Side-chain recognition between a minibinder and archaeal Gar1

The target is archaeal Gar1, a protein of the H/ACA RNA-protein complex that converts uridine in RNA to pseudouridine. The sequence used here may represent a single domain.

Target sequence: MKIGKIISCPGNEIVASLRLSEKSLDIKTAKKLYGKPVFKNSKSRSAIGKISNVIGRVDEPYLVITQPKGKKISLQYKNELINKSIYVKWSEK

Its binding site spans several strands, their adjoining loops and a helix, and faces a minibinder of 94 residues.

Starting binder: SELLELLEKNKENIPPEIFKYAKEIIEKSSEPYEMEFENEDGDKLKLYFFEVKDEKLKEKGLEGVNLTIDKNGKLSRLSMLKKGEPPQHFVLNQ

Backbone model:
């Protein structure tokens, strides 16, 4: 399920908006997503990282996504990520 | 307050202008919104969301600041919120 869009990649982190269509989702939705892996599309088998932090406003939160410790994100990869949609596996496991 | 003490301990890792405004926002606030996050592995974060209500700070475009406290009680993250801008985000080390 598409949950937002990457807006920046400061340091070794990926920051994304939390939106469904054009509406921001709230902080309670961010709480449900905390710790979940994030993907570049619904068919991807490998996560770009996990949701490791939440920032922003209560009614307009942003997700911080990080890769496993020790992984660095190259500048070229950062440029490829900006403005890309992000997805979570929508399943009620 | 305890949050101001944590901010002061991290002063060297925060741009001076951001530190100045973060401190002022927190000092002028009385009741931040608080939320605790926990993942499946038991990792916990506590977030404090301070909304700017002071008109002088609003005129500068400041809307709020977030503080993130890690499981060890340390300030691990600061985000500055400005009108019309994405959050400015600072990772803080001990």
């Amino acid at each position: 399920m598409k949950i937002g869009k990457i807006i920046s990649c400061p340091g070794n982190e990926i920051v994304a908006s939390l939106r469904l269509s054009e509406k921001s989702l709230d902080i309670k939705t961010a709480k449900k997503l905390y710790g979940k892996p994030v993907f570049k599309n619904s068919k991807s088998r490998s996560a770009i990282g996990k949701i490791s932090n939440v920032i922003g406003r209560v009614d307009e939160p942003y997700l911080v996504i990080t890769q496993p410790k020790g992984k660095k994100i190259s500048l070229q990869y950062k440029n490829e990520l900006i403005n890309k949609s992000i997805y979570v596996k929508w399943s009620e496991k | 307050s305890e949050l101001l003490e944590l901010l002061e301990k991290n002063k060297e890792n925060i741009p001076p202008e951001i530190f100045k405004y973060a401190k002022e926002i927190i000092e002028k606030s009385s009741e931040p919104y608080e939320m605790e996050f926990e993942n499946e592995d038991g990792d916990k974060l506590k977030l404090y969301f301070f909304e700017v209500k002071d008109e002088k700070l609003k005129e500068k475009g400041l809307e709020g600041v977030n503080l993130t406290i890690d499981k060890n009680g340390k300030l691990s993250r600061l985000s500055m919120l400005k009108k019309g801008e994405p959050p400015q985000h600072f990772v803080l080390n001990q």

On Gar1, the strands supply Val54 and Ile55, the helix Ile27 and Lys31, and the loops Glu13, Tyr34, Arg57 and Val58. All structures and binding outcomes here are computed predictions that await experimental testing. Each mutant is compared with the parent, the best design so far, and its substitutions are carried forward only if it ranks higher.

1. The mutant E36Q/F49Q ranks lower than the starting design. In the parent, Glu36 makes a backbone hydrogen bond to target Lys31, and Phe49 rests against target Ile27 and Val58. The mutant cannot be placed reliably. Because glutamine retains the backbone, lost nonpolar packing is the likelier cause, though the substitutions are not separated.

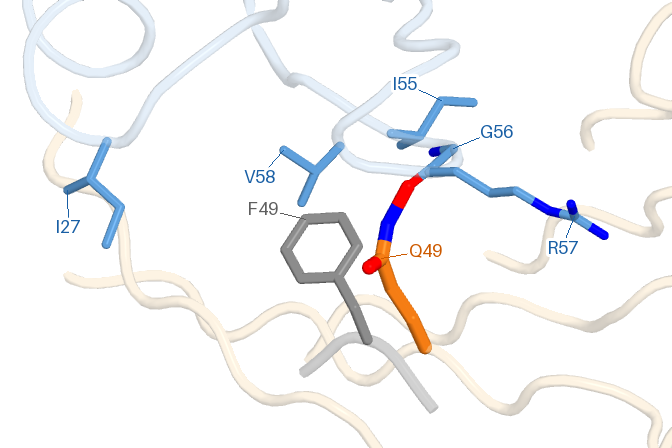
F49Q is shown near target Ile27 and Val58, with the old side chain gray, the new one orange and target residues blue. Here and below, any dashes link polar atoms that lie close in one sampled model; some don't hold up in repeat predictions, and the text doesn't count them.

2. P87L ranks far lower. Pro87, in a binder loop, fits against target Ile55 and Tyr62, whereas the leucine mutant has no dependable pose. Leucine is also nonpolar, so proline's compact shape or its restraint of the backbone probably matters.

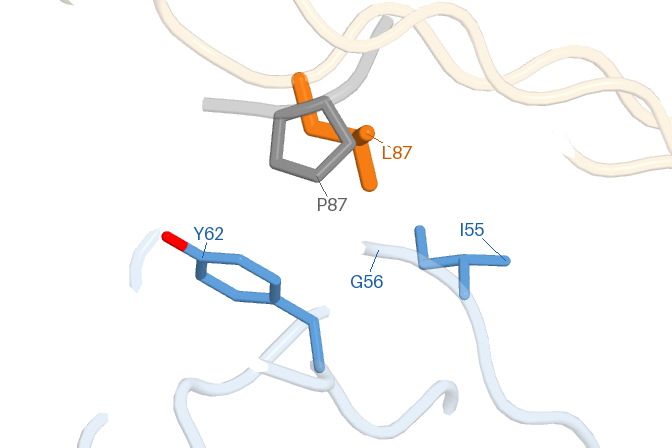
P87L is overlaid on the parent's pose beside target Ile55 and Tyr62.

3. Together, L45F and N66E rank far lower. The parent's Leu45, on strand 2, contacts target Tyr34 and Asn53, while its Asn66, on strand 3, hydrogen-bonds to the backbone of target Gly56. Added bulk or charge could be responsible, but the mutant's placement is uncertain.

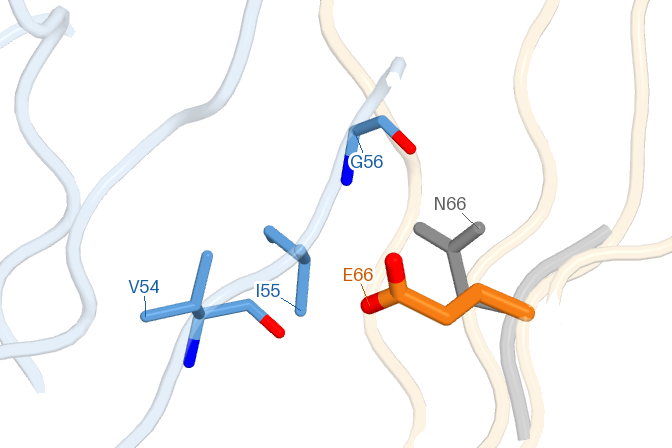
N66E is overlaid on the parent's pose near target Ile55 and Gly56.

4. With P87T, the design ranks far lower. The proline ring that meets target Ile55 and Tyr62 is again removed, and no reliable complex emerges. A small polar replacement fails as the larger nonpolar one does, suggesting a need for proline itself.

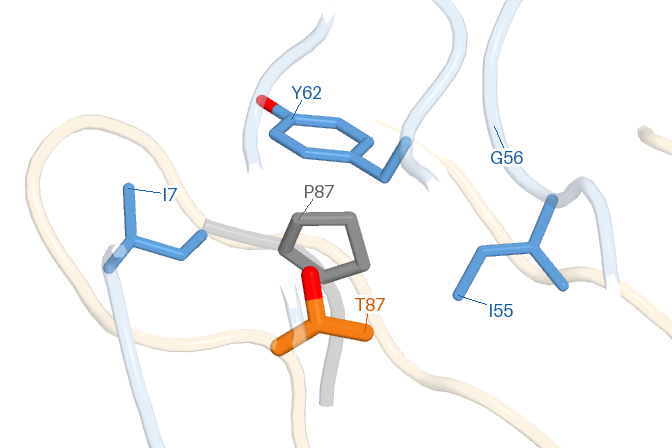
P87T appears with target Ile7, Ile55 and Tyr62.

5. The mutant Y33R/R77I/P87A ranks far below the parent. It removes Tyr33, which covers target Ile27 and Val58, along with the loop proline and Arg77, which forms a salt bridge with target Glu13. Any of these losses could matter, and the new contacts are unresolved.

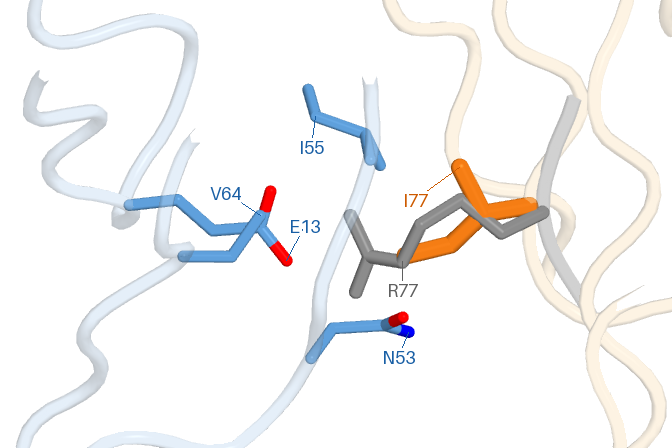
R77I is superimposed on the parent's pose among target Glu13, Asn53 and Val64.

6. V91T ranks much lower. Val91, on binder strand 5, only grazes target Glu13, yet the similarly sized, more polar threonine leaves the pose in doubt. The contacts do not explain so large an effect.

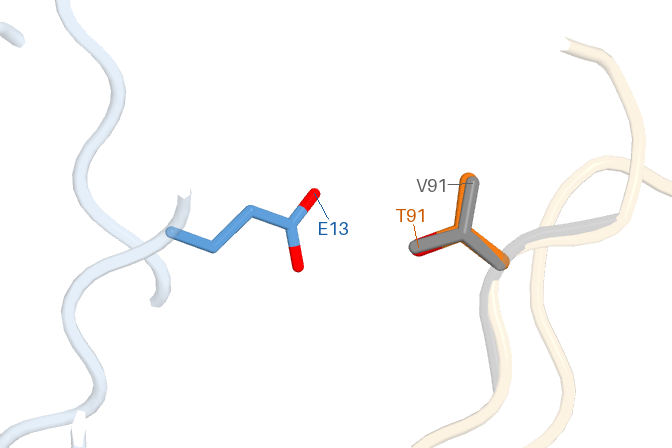
V91T is laid onto the parent's pose beside target Glu13.

7. Combining F37D with E38V gives a far lower rank. On binder strand 1, Phe37 lies against target Ile27, Ala30, Lys31, Tyr34 and Val54, while Glu38 is peripheral. Burying aspartate in this largely nonpolar patch is probably costly, although the mutant has no trustworthy pose and E38V may contribute.

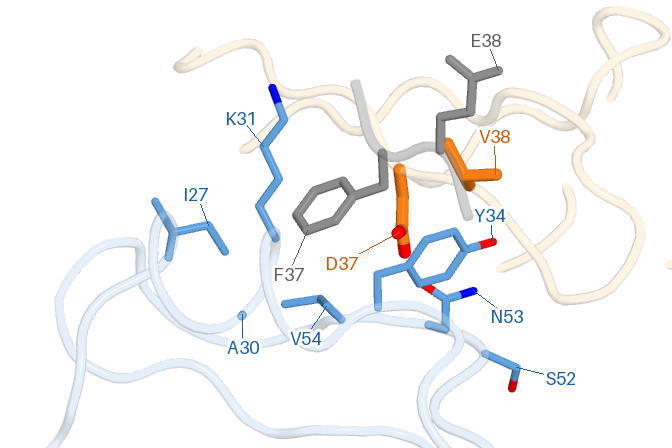
F37D and E38V are overlaid on the parent's pose near target Lys31, Tyr34 and Val54.

8. E36R, L47F and R77Y together rank far lower. In the parent, Glu36 bonds through its backbone to target Lys31, Leu47 meets target Val54, and Arg77 pairs with target Glu13. Crowding or the lost charge pair could explain the result, but no reliable model distinguishes them.

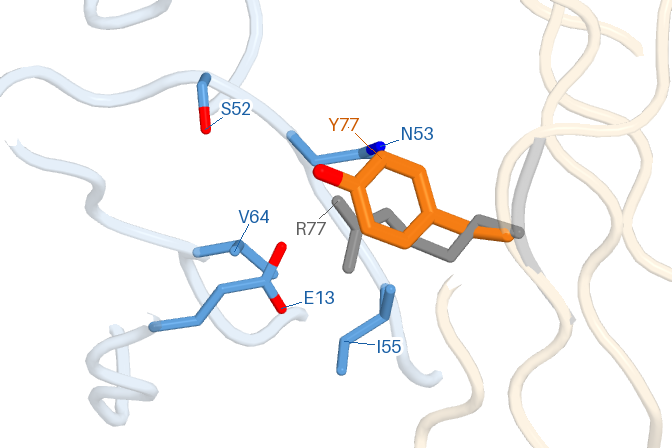
R77Y is superimposed on the parent's pose near target Glu13, Asn53 and Val64.

9. The mutant E38F/N39A ranks higher and becomes the parent. Phe38 skims target Tyr34 as the glutamate does, and Ala39 preserves the asparagine's contact with that ring. The backbone bond from binder Glu36 to target Lys31 disappears, so the contacts offer no clear reason for the gain.

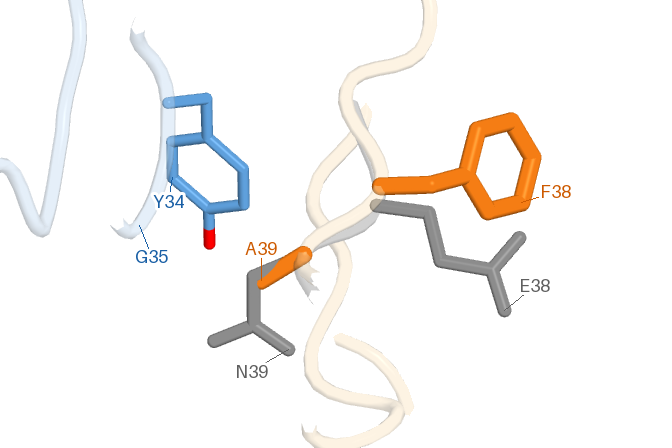
E38F and N39A appear beside target Tyr34 and Gly35.

10. With E36K, K44F and L47N, the design ranks far lower. The parent's residues make only glancing contacts: Glu36 with target Lys31, Lys44 with target Tyr34, and Leu47 with target Ile27 and Val54. The mutant's pose is uncertain, and the cause cannot be assigned.

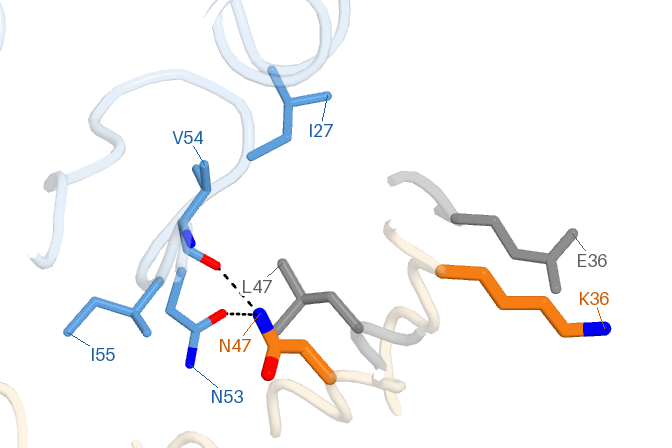
L47N and E36K are shown with target Ile27, Asn53 and Val54.

11. F37L ranks higher and is carried forward. Leucine keeps the contacts with target Lys31 and Tyr34 but gives up Ile27, Ala30 and Val54. Binder Phe49 now reaches that valine and Glu36 regains its backbone bond, although binder Leu45 loses target Tyr34. The smaller nonpolar side chain may let its neighbours settle more favorably.

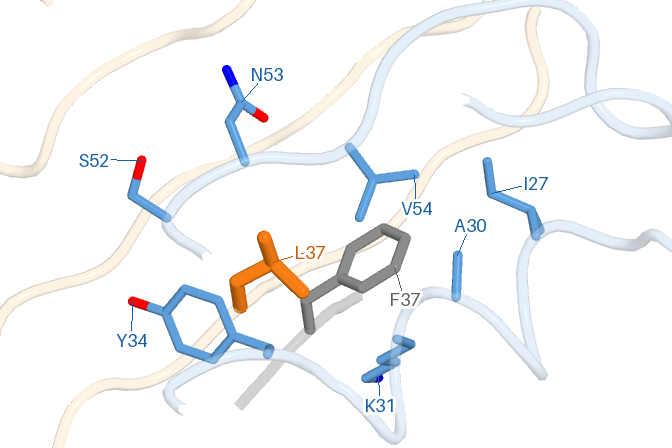
F37L is shown among target Ile27, Lys31, Tyr34 and Val54.

12. The mutant F38E/A39N/L45T ranks higher and replaces the parent. Binder positions 38 and 39 return to their starting residues, with little change around target Tyr34. Leu45 only brushes target Ser52, and Thr45 has no persistent target contact. Binder Leu37 also loses target Lys31. These contacts do not explain the improvement, and no single substitution can be credited.

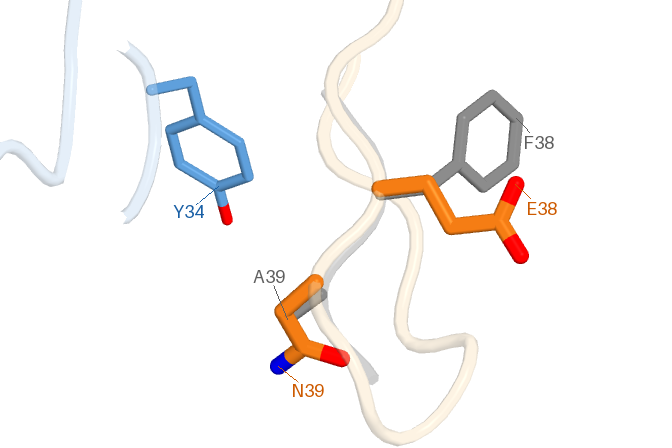
F38E and A39N appear beside target Tyr34.

13. L37F ranks far lower. Where leucine meets target Tyr34, phenylalanine also reaches Lys31 and Val54, but binder Met35 loses its contact with that valine. As in mutant 11, leucine is preferred despite touching less, perhaps because the ring competes with neighbouring side chains.

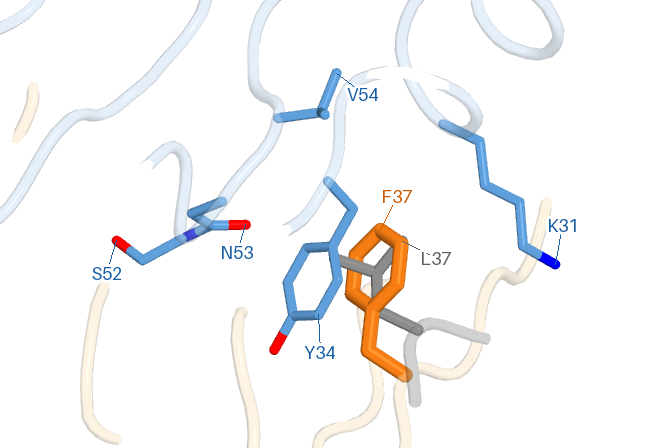
L37F is shown with target Lys31, Tyr34 and Val54.

14. On its own, R77Y ranks far below the parent. Tyrosine on strand 4 still lies against target Glu13 but cannot form arginine's salt bridge, and binder His89 loses target Val15. The result suggests that this glutamate needs a positively charged partner.

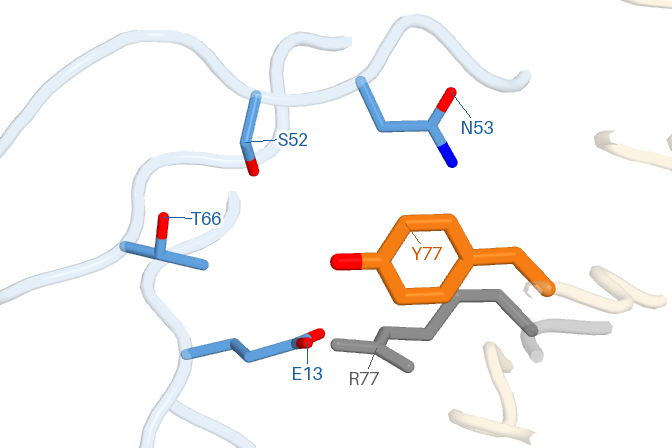
R77Y appears near target Glu13, Ser52 and Asn53.

15. Pairing E38D with F49Q gives a much lower rank. Binder Glu38 hardly reaches target Tyr34, whereas Phe49, on strand 2, spans target Ile27, Val54, Ile55 and Val58. The mutant cannot be positioned with confidence. Losing the ring is the likelier cause, as in mutant 1, though neither isolates it.

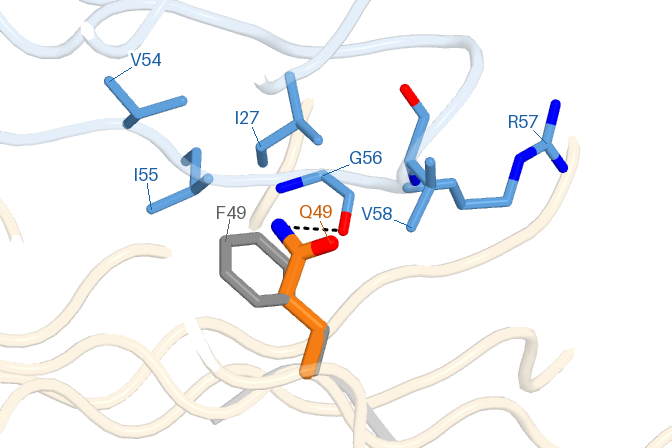
F49Q is shown among target Ile27, Val54, Ile55 and Val58.

16. The mutant R77N/S79I ranks far lower. Asn77 loses the salt bridge and only brushes target Glu13 and Asn53. Ile79 contacts target Ile55 as serine does, but binder Asn66 and Pro87 lose that residue, and Pro86 loses target Ile7. Both the missing charge and crowding by isoleucine may contribute.

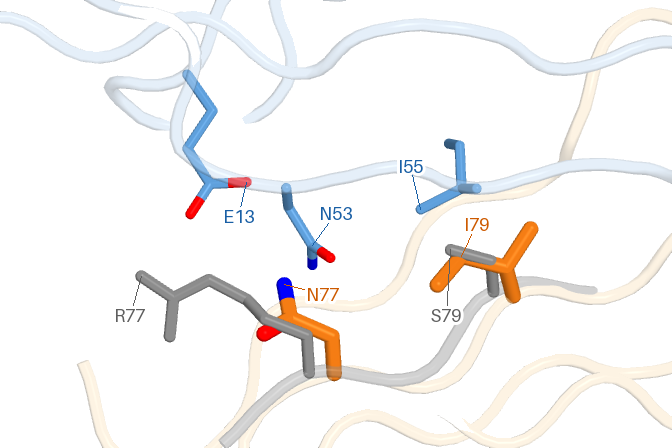
R77N and S79I appear with target Glu13, Asn53 and Ile55.

17. M35D ranks lower. Methionine on strand 1 lies across target Ile27, Lys31 and Val54, whereas aspartate keeps only the lysine and forms a salt bridge with it. The new charge pair apparently fails to repay the lost nonpolar contact.

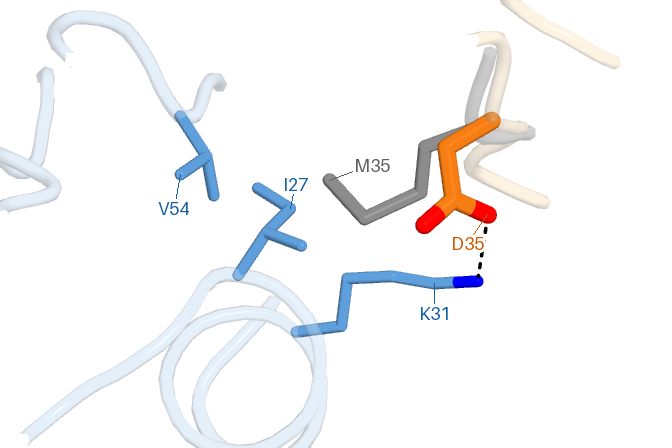
M35D is shown beside target Ile27, Lys31 and Val54.

18. With L47N, the design ranks far lower. Leucine makes light contact with target Asn53 and Val54, while asparagine hydrogen-bonds to the former and to the backbone of the latter. However, binder Tyr33 and Phe49 lose target Ile27, and Phe49 also loses target Val54. The new bonds, and added contacts from binder Leu37, seem insufficient to offset this disturbance and the cost of stripping water from an amide.

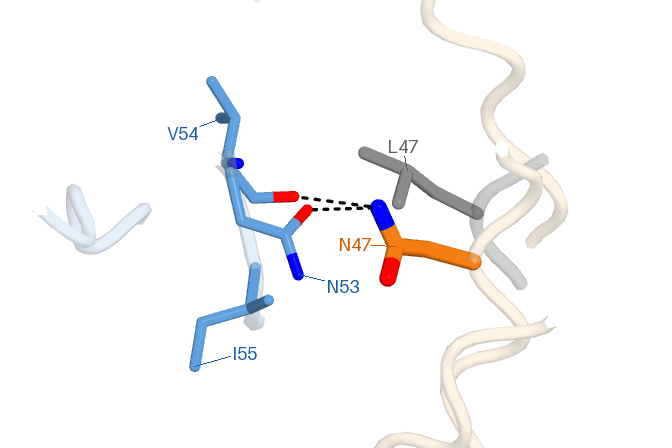
L47N appears with target Asn53, Val54 and Ile55.

The best design is mutant 12, which differs from the start only by F37L and L45T. It ranks far higher than the starting binder, and its interface is predicted with confidence.

Final binder: SELLELLEKNKENIPPEIFKYAKEIIEKSSEPYEMELENEDGDKTKLYFFEVKDEKLKEKGLEGVNLTIDKNGKLSRLSMLKKGEPPQHFVLNQ

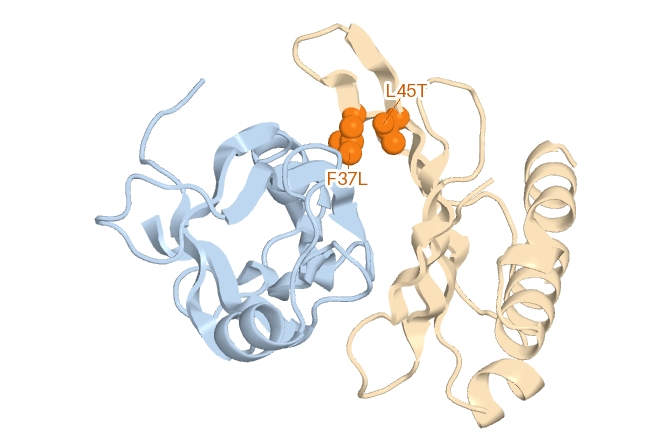
The final complex is shown with the target pale blue, the binder pale orange and the side chains from F37L and L45T as orange spheres.

The predictions favor a binder that covers Gar1's Ile27, Val54 and Val58 with aromatic and other nonpolar side chains, here Tyr33, Met35 and Phe49. At binder position 37, beside target Tyr34, they prefer leucine to phenylalanine. They also favor Pro87 against target Ile55 and Tyr62, a positive Arg77 opposite target Glu13, and nonpolar Leu47 and Val91. Threonine is accommodated at binder position 45. The model adds polar links from binder Glu63, Asn66, Thr68 and His89 to target Arg57, Gly56, Asn53 and Glu13, respectively, though none is tested alone.

The changes to avoid, on these predictions, are replacing the binder's Pro87, removing the charge of Arg77, and putting polar groups into its nonpolar face, even where they gain a hydrogen bond or salt bridge.